# Editing a minibinder against a PqqD family protein

The target is a PqqD family protein: MNLEELAGSFPVRLPVWWGRRGAPGPHPELEGVTGRFVVIRHPKKFKRFEGVLAKIMRAPKELRRPLDDMNSLLWELCDGSRTFEEICALLDSTFHERIAPVKDRTAAAITRLNQLGLIGLSHKQFDGEWESGPGIDPSGELEAPDEKLNLDWD

The starting minibinder is: QLFEFYSLMRKFLYYKSENNPEGIREVLKQLEKLIEEAEDEEERKFIEKTYRIVARELKELEAELQ

Predicted complex (target, then binder):
């Protein structure tokens, strides 16, 4: 996606399993925005024999993608209530030089999340909330990712 | 099947932004197929939860258009 596609659009988290962990970092005081680190859960797809092998080896049933502090805040802001420009302003006021140039950096992050199938764009404000908020249980806290999965920390 | 689910959600966002209830109904039909085809109970419950959200959004849109 380029800046023209993003201009005036409302990025919307798709209904995926995700959660929070750790103490709050810098964040704007907004409902549903905590400044905690986000971990996105991707359920593993088990083919018939892969599911049997996973049980025998006690492999995890899910893949977890931890996000860094800036991408975690971006994720929390992408609830469909804010335009791309509003998100950029909030990230800029929170992270300053760390996210400069904010429009390019934010666009790249949203594009990557969209390519992974995690965020969509709406032409209108999306006022509803997915019941699949943070984690499977929105009030719950996700466990730390299994270290042997060697998940990237971006 | 996971990629199909996400494709349906992007279609839902498009149809909702266009105020197109017929498009949203088609998304619901496709979600019903994914629920029937799900082999993992956690996956099925997740898709069912999403189905209820999309159905609620359709109901609200239809009420607004009346």
């Amino acid at each position: 996606m380029n800046l023209e596609e993003l201009a005036g659009s409302f990025p919307v988290r798709l209904p995926v399993w995700w959660g929070r962990r750790g103490a709050p970092g810098p964040h704007p005081e907004l409902e549903g925005v905590t400044g905690r680190f986000v971990v996105i859960r991707h359920p593993k797809k088990f083919k018939r024999f892969e599911g049997v092998l996973a049980k025998i080896m006690r492999a995890p049933k899910e893949l977890r993608r931890p996000l860094d502090d800036m991408n975690s805040l971006l994720w929390e802001l992408c609830d469909g209530s804010r335009t791309f420009e509003e998100i950029c302003a909030l990230l800029d006021s929170t992270f300053h030089e760390r996210i400069a140039p904010v429009k390019d950096r934010t666009a790249a992050a949203i594009t990557r999340l969209n390519q992974l199938g995690l965020i969509g764009l709406s032409h209108k404000q999306f006022d509803g909330e997915w019941e699949s908020g943070p984690g499977i249980d929105p009030s719950g806290e996700l466990e730390a990712p299994d270290e042997k999965l060697n998940l990237d920390w971006d | 099947q996971l990629f199909e689910f996400y494709s349906l959600m992007r279609k839902f966002l498009y149809y909702k932004s266009e105020n197109n209830p017929e498009g949203i109904r088609e998304v619901l039909k496709q979600l019903e197929k994914l629920i029937e085809e799900a082999e993992d109970e956690e996956e099925r419950k997740f898709i069912e939860k999403t189905y209820r959200i999309v159905a609620r959004e359709l109901k609200e849109l239809e009420a607004e258009l009346q």

The structures here are computed rather than measured, as is every verdict on whether an edit strengthens, weakens or preserves binding.

## p.Met9Ile and p.Leu13Pro

The first candidate makes p.Met9Ile and p.Leu13Pro in the binder's helix 1 and is predicted to bind more weakly. Neither it nor the start docks reliably, so contacts offer no explanation, though proline tends to break helices. The start remains the template, the best design so far and the base for further edits.

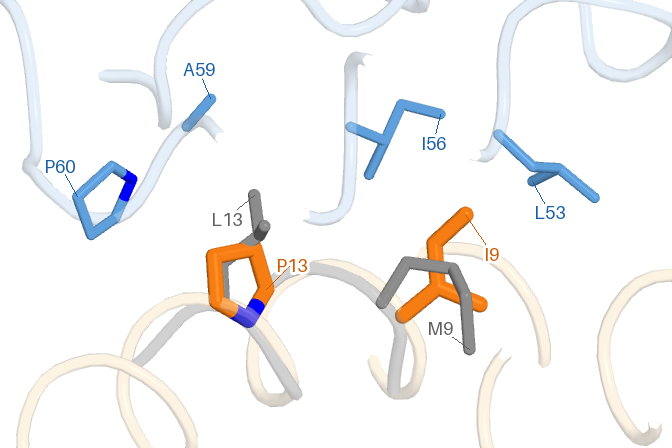
p.Met9Ile and p.Leu13Pro (old side chains gray, new orange) with target Leu53, Ile56, Ala59 and Pro60 (blue), the old binder overlaid on the new pose. Throughout, dashed lines are the polar contacts of just the one model drawn; the text goes by what most predictions agree on, which may be fewer bonds.

## p.Met9Trp and p.Ile53Lys

Pairing p.Met9Trp with p.Ile53Lys also weakens predicted binding. Helix 1 gains a bulky ring and helix 3 a positive charge, but with no trustworthy pose and two edits at once, the cause is unclear. Both are dropped.

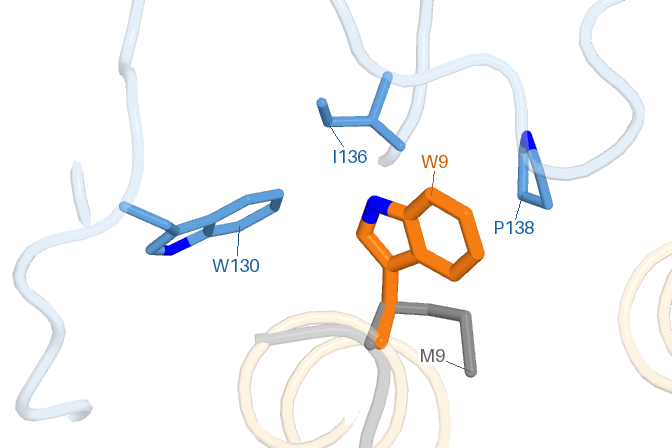
p.Met9Trp with target Trp130, Ile136 and Pro138, the old binder overlaid on the new pose.

## p.Tyr6Leu and p.Phe12His

With p.Tyr6Leu and p.Phe12His, predicted binding is about the same, and the template stays. Two aromatic side chains in helix 1 get smaller, but neither design settles convincingly on the target, so the tie says little about these positions.

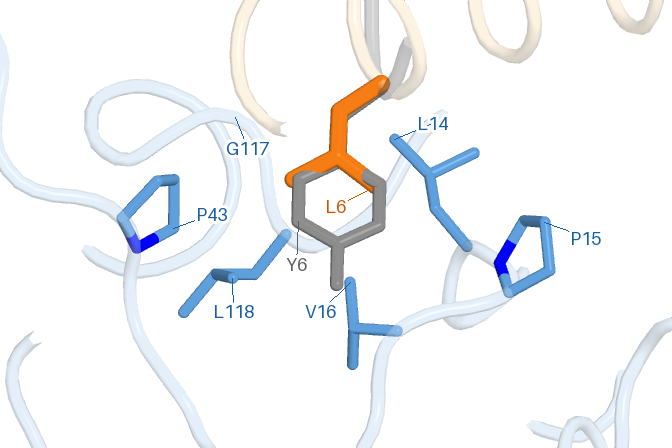
p.Tyr6Leu with target Leu14, Pro15, Val16 and Gly117, the old binder overlaid on the new pose.

## p.Leu13Met and p.Arg56Asp

The candidate carrying p.Leu13Met and p.Arg56Asp is predicted to bind more weakly and is set aside. It puts a more flexible side chain in helix 1 and reverses a charge in helix 3. Its placement is too uncertain to explain the loss.

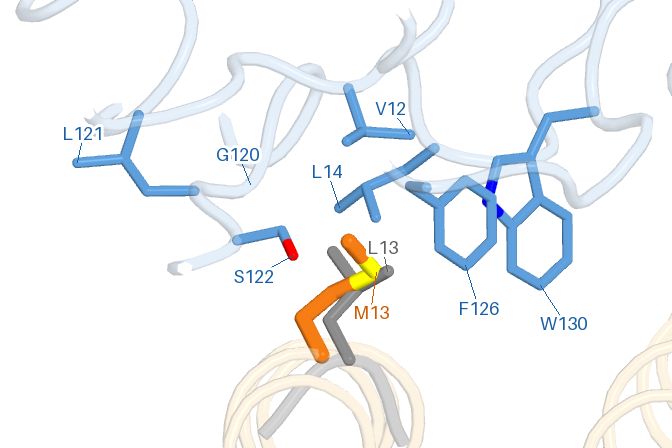
p.Leu13Met with target Val12, Leu14, Phe126 and Trp130.

## p.Thr50Phe and p.Ala55Glu

Two edits in helix 3, p.Thr50Phe and p.Ala55Glu, strengthen predicted binding, and this candidate becomes the template. A credible pose now appears, with binder Phe50 resting against target Pro15 and Trp130, whose rings suit an aromatic neighbour. Binder Glu55 has no lasting contact with the target. That makes the phenylalanine the likelier contributor, although neither edit is tested alone.

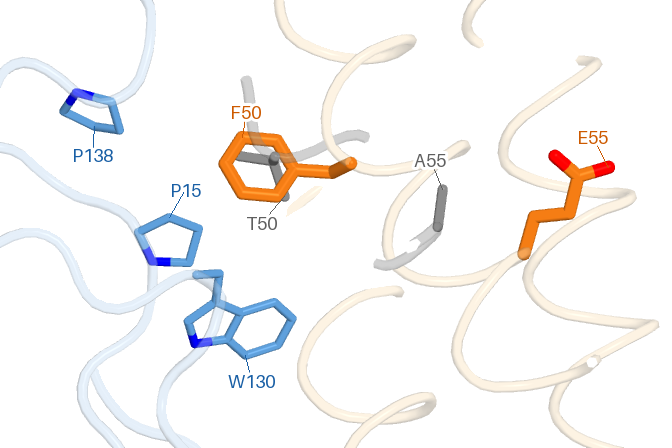
p.Thr50Phe and p.Ala55Glu with target Pro15, Trp130 and Pro138.

## p.Tyr6Ile and p.Ser17Val

Predicted binding is far weaker with p.Tyr6Ile and p.Ser17Val, so neither is kept. In the template, Tyr6 lies along target Leu14, Pro15 and Val16 and hydrogen bonds to the Pro15 backbone. Further along helix 1, Ser17 fits against target Ser122 and His123, bonding to the His123 backbone.

Neither replacement has a hydroxyl, and the candidate no longer docks reliably. Losing those bonds is a plausible cause, but the two edits cannot be separated here.

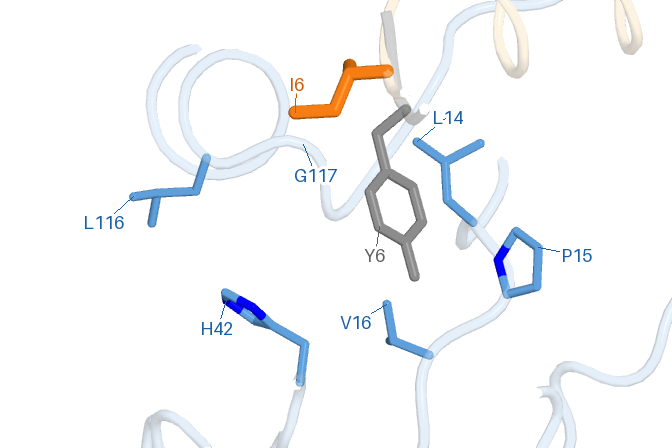
p.Tyr6Ile with target Leu14, Pro15, Val16 and Gly117.

## p.Arg10Gln

With p.Arg10Gln alone, the binder is predicted to bind far more tightly, giving a new template. Arg10, in helix 1, leans on target Leu14 and Gly120. Glutamine keeps the Leu14 contact and adds hydrogen bonds to the backbone of target Asn114 and Ile119.

Its amide can both donate and accept hydrogen bonds, which probably suits this exposed backbone better than arginine's longer, donor-only side chain. Elsewhere, binder Glu57 no longer sits close to the similarly negative target Asp127.

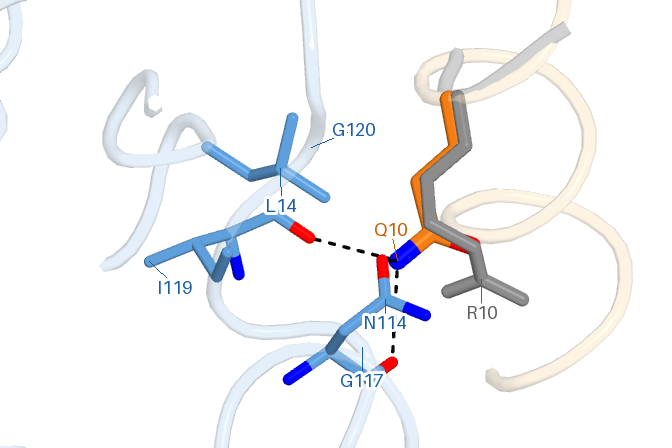
p.Arg10Gln with target Leu14, Asn114, Ile119 and Gly120.

## p.Leu2Met

Near the start of helix 1, p.Leu2Met gives stronger predicted binding and is carried forward. Leucine rests against target Pro43, whereas methionine only grazes target Lys45. These contacts do not explain the gain.

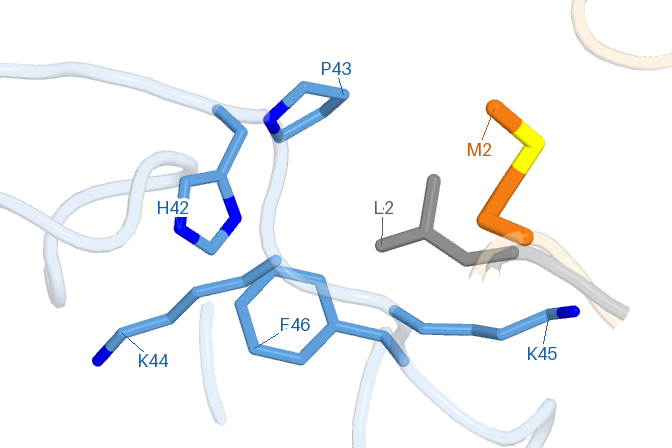
p.Leu2Met with target His42, Pro43, Lys44, Lys45 and Phe46.

## p.Phe46Asp

The p.Phe46Asp candidate is predicted to bind far more weakly and is discarded. Phe46, in helix 3, covers Pro138 and Ser139 in a target loop, while aspartate finds no stable partner. The binder shifts: its Met9 reaches target Pro15, but its Tyr6 loses target Leu14 and Pro15, backbone bond included. The phenylalanine ring seems to brace the wider interface in a way a small, charged group cannot.

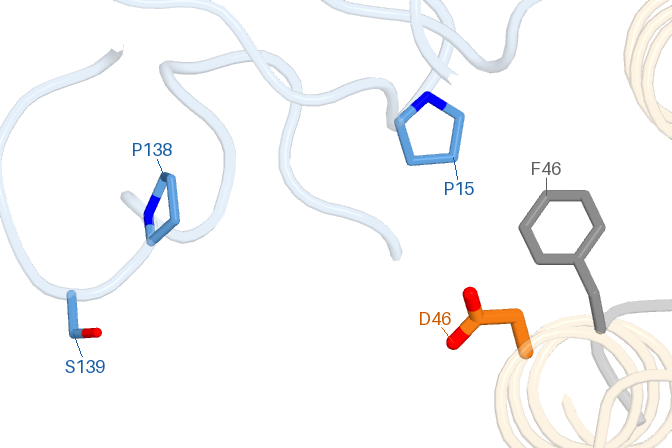
p.Phe46Asp with target Pro15, Pro138 and Ser139.

## p.Ser17Glu

p.Ser17Glu sharply weakens predicted binding, and the template keeps its serine. That small side chain nestles against target Ser122 and His123 and bonds to the His123 backbone. With glutamate, no dependable pose remains. The site probably needs a short hydrogen-bonding group, which also fits the earlier loss in the candidate with valine here.

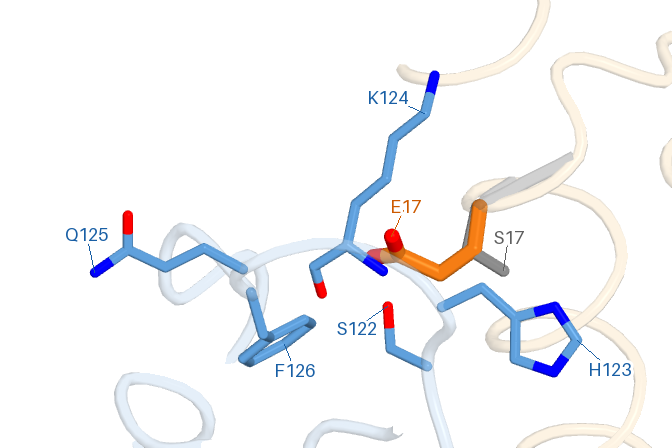
p.Ser17Glu with target Ser122, His123, Lys124 and Phe126, the candidate overlaid on the template's pose.

## p.Met9Leu

Predicted binding is stronger with p.Met9Leu, which joins the template. From helix 1, methionine meets only target Trp130, while leucine meets target Pro15 as well. Its compact, branched shape may better fill the nonpolar patch it shares with binder Phe50. Isoleucine and tryptophan were tried here only alongside other edits and without a reliable pose, so they make poor comparisons.

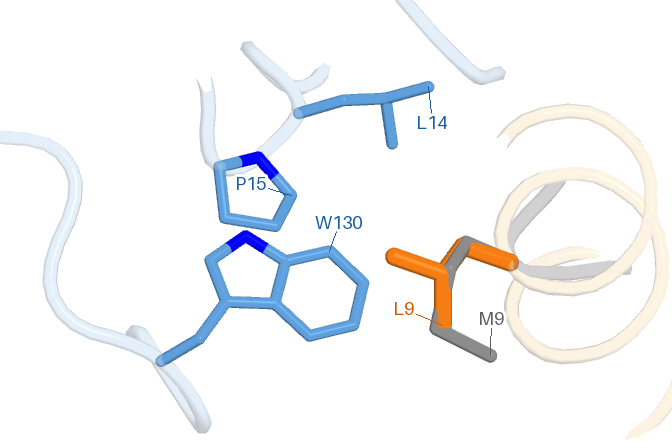
p.Met9Leu with target Leu14, Pro15 and Trp130.

## p.Phe12Met

p.Phe12Met leaves predicted binding essentially unchanged and is not adopted. Both side chains reach from helix 1 to target Trp130, suggesting that a nonpolar chain can stand in for the ring. Binder Ile53 also gains contact with that tryptophan, while binder Glu42 comes up against target Glu141, a meeting of like charges that may offset any benefit.

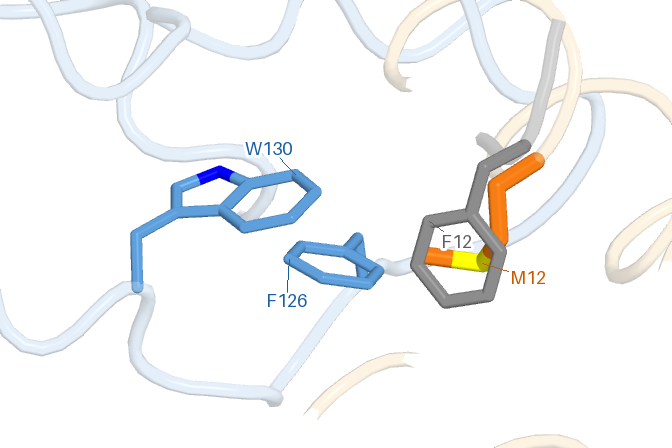
p.Phe12Met with target Phe126 and Trp130.

## p.Lys16Gln

The p.Lys16Gln candidate is predicted to bind about as tightly as the template, which stays. Lysine, late in helix 1, only brushes target Lys124, and glutamine skims target Lys124 and Phe126, so little seems to depend on either in this pose. Among the changes elsewhere, binder Lys49 gains a salt bridge to target Glu131, while binder Glu18 loses its hydrogen bond to target His123.

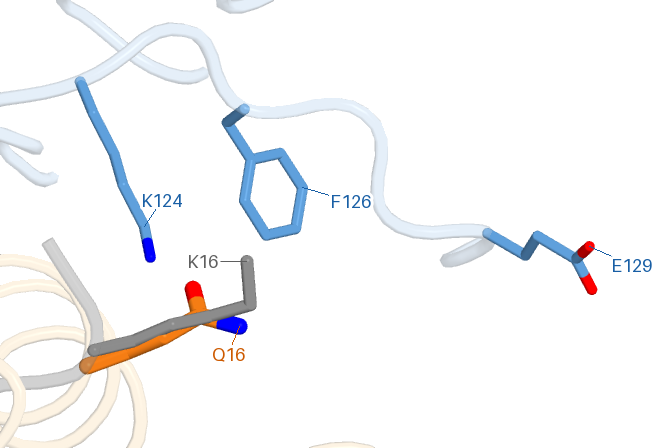
p.Lys16Gln with target Lys124, Phe126 and Glu129.

## p.Asn19Gln

In the loop after helix 1, p.Asn19Gln makes no clear difference to predicted binding and is left out. Asparagine hydrogen bonds to target Lys124, whereas the longer glutamine makes only glancing contact. The bond appears to be worth little, perhaps because water competes for it.

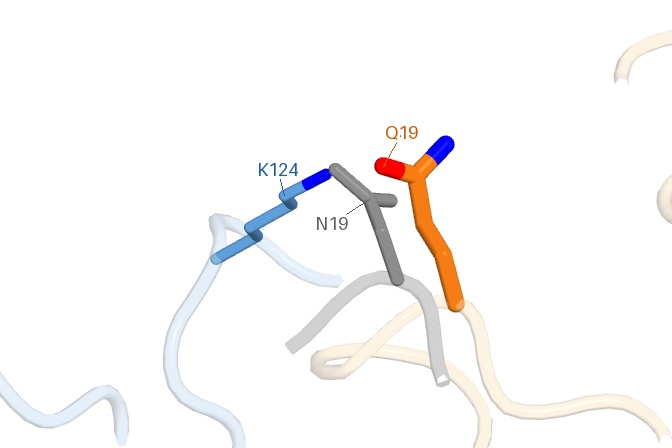
p.Asn19Gln with target Lys124.

## p.Leu13Phe

Predicted binding becomes much weaker with p.Leu13Phe, so leucine stays. From helix 1, Leu13 sits among target Val12, Gly120, Phe126 and Trp130. Phenylalanine gives up Gly120 and reaches target Leu14 and Ser122, and the binder moves.

Helix 3 gains some contacts, but binder Tyr14 and Glu18 lose their hold on target His123, and binder Ser17 parts from target Ser122. The ring is probably too large for the pocket and levers its neighbours away.

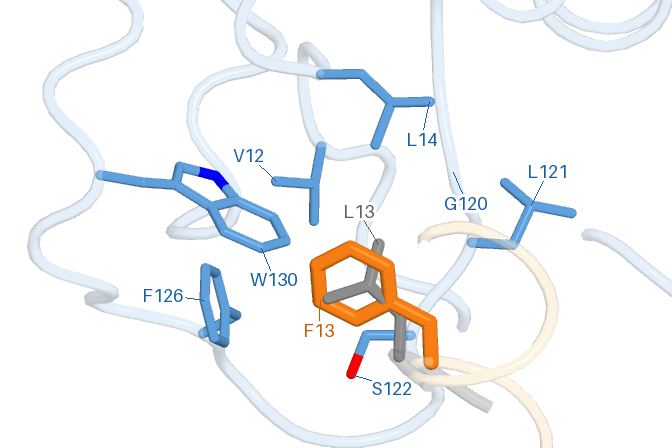
p.Leu13Phe with target Val12, Leu14, Gly120, Ser122, Phe126 and Trp130.

## p.Phe3Tyr and p.Glu57Gln

Together, p.Phe3Tyr and p.Glu57Gln yield a candidate predicted to bind more tightly, and both are kept. In helix 1, Phe3 only grazes target Gln115 and Leu116, and tyrosine makes no persistent contact. In helix 3, Glu57 presses a negative charge against target Glu129, and glutamine keeps that contact without the charge.

Binder Lys16 also gains a salt bridge to target Asp127. Relief of repulsion beside this acidic loop is the likelier explanation, though no candidate isolates it.

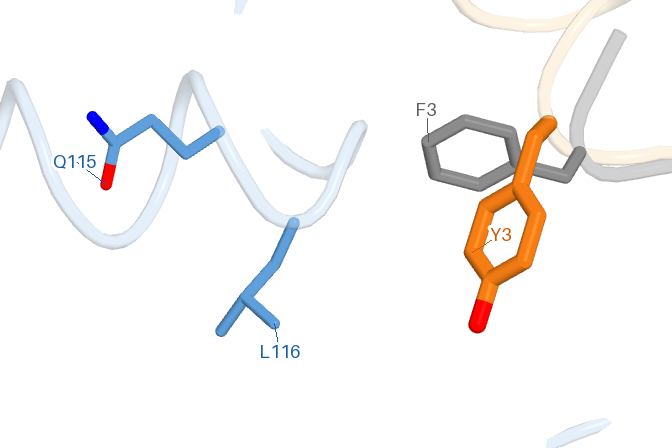
p.Phe3Tyr with target Gln115 and Leu116.

## p.Tyr6Arg

With p.Tyr6Arg, the binder is predicted to bind far more weakly, and the template stands. Tyrosine spans target Leu14, Pro15, Val16 and Gly117 and bonds to the Pro15 backbone. Arginine rests only on Leu14 and bonds to the Gly117 backbone instead.

Binder Lys16 loses its salt bridges to target Asp127 and Glu129, and new links to Glu129 from binder Arg56 and Gln57 apparently fail to compensate. A flexible, charged chain seems a poor substitute for the broad ring.

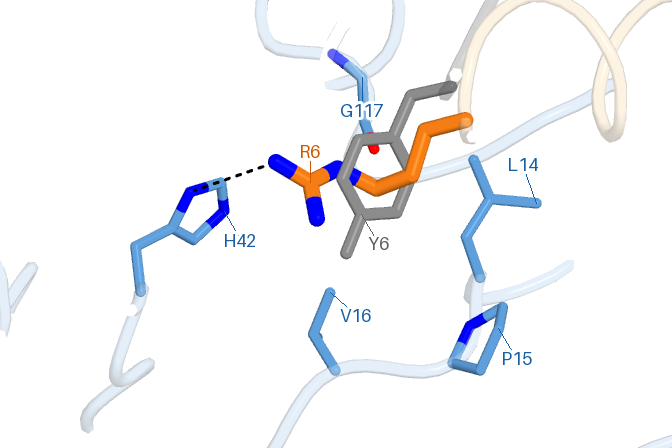
p.Tyr6Arg with target Leu14, Pro15, Val16 and Gly117.

## p.Leu13Phe and p.Ile53Val

Combining p.Leu13Phe with p.Ile53Val makes predicted binding far weaker, and both are dropped. Phenylalanine adds target Leu14, Leu121 and Ser122 to leucine's partners, while valine, in helix 3, keeps target Glu129 and adds Trp130.

Yet the pose shifts again. Despite some other new contacts, binder Tyr6, Phe12 and Tyr14 lose target Gly117, Trp130 and His123, respectively. Since p.Leu13Phe alone also causes a large loss, its bulk is the probable cause: touching more residues need not mean fitting better.

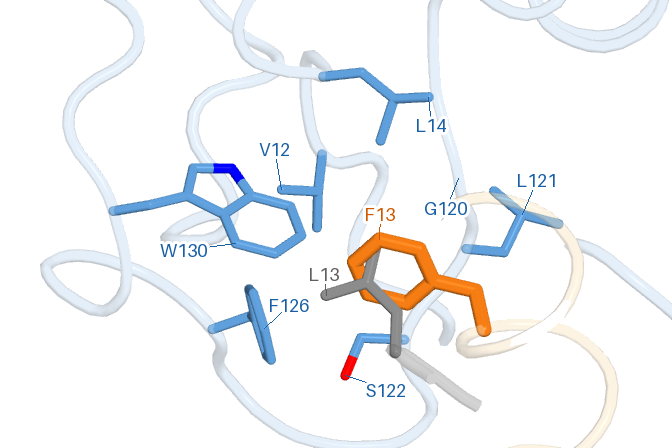
p.Leu13Phe with target Val12, Leu14, Leu121, Ser122, Phe126 and Trp130.

## The resulting design

The best design overall is the candidate that added p.Phe3Tyr and p.Glu57Gln. It also carries p.Leu2Met, p.Met9Leu, p.Arg10Gln, p.Thr50Phe and p.Ala55Glu. It is predicted to bind far more tightly than the start, through a confidently modelled interface.

Its sequence is: QMYEFYSLLQKFLYYKSENNPEGIREVLKQLEKLIEEAEDEEERKFIEKFYRIVERQLKELEAELQ

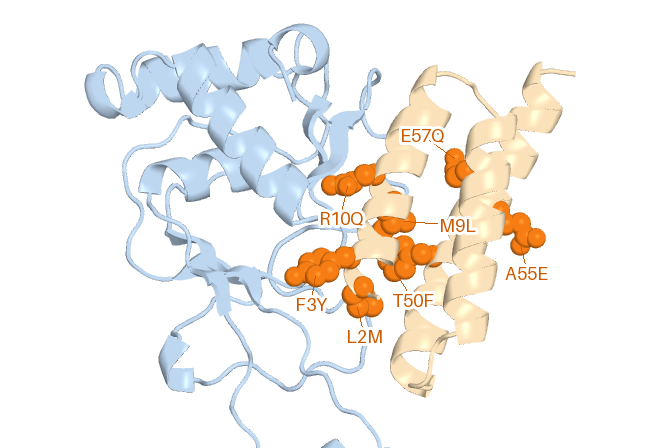
The final complex, with the target pale blue, the binder pale orange and side chains that differ from the start as orange spheres.

## What this target wants from a binder

The predictions favor well-fitted nonpolar side chains on helices 1 and 3. Binder Leu9 and Phe50 cover target Pro15 and Trp130, Leu13 fills the pocket by target Val12 and Phe126, and Phe46 lays a ring on target Pro138. Binder position 12 accepts phenylalanine or methionine.

They also favor hydrogen bonds to the target's backbone from along helix 1: a tyrosine at position 6, a glutamine at 10 and a small serine at 17. Beside target Asp127 and Glu129, a neutral side chain at binder position 57 appears preferable to an acidic one. Binder positions 16 and 19 tolerate glutamine, although Lys16 was tested before it formed its salt bridges.

In the binder, the predictions argue against extra bulk at position 13, a long acidic side chain at 17, and trading the rings at 6 or 46 for charged groups.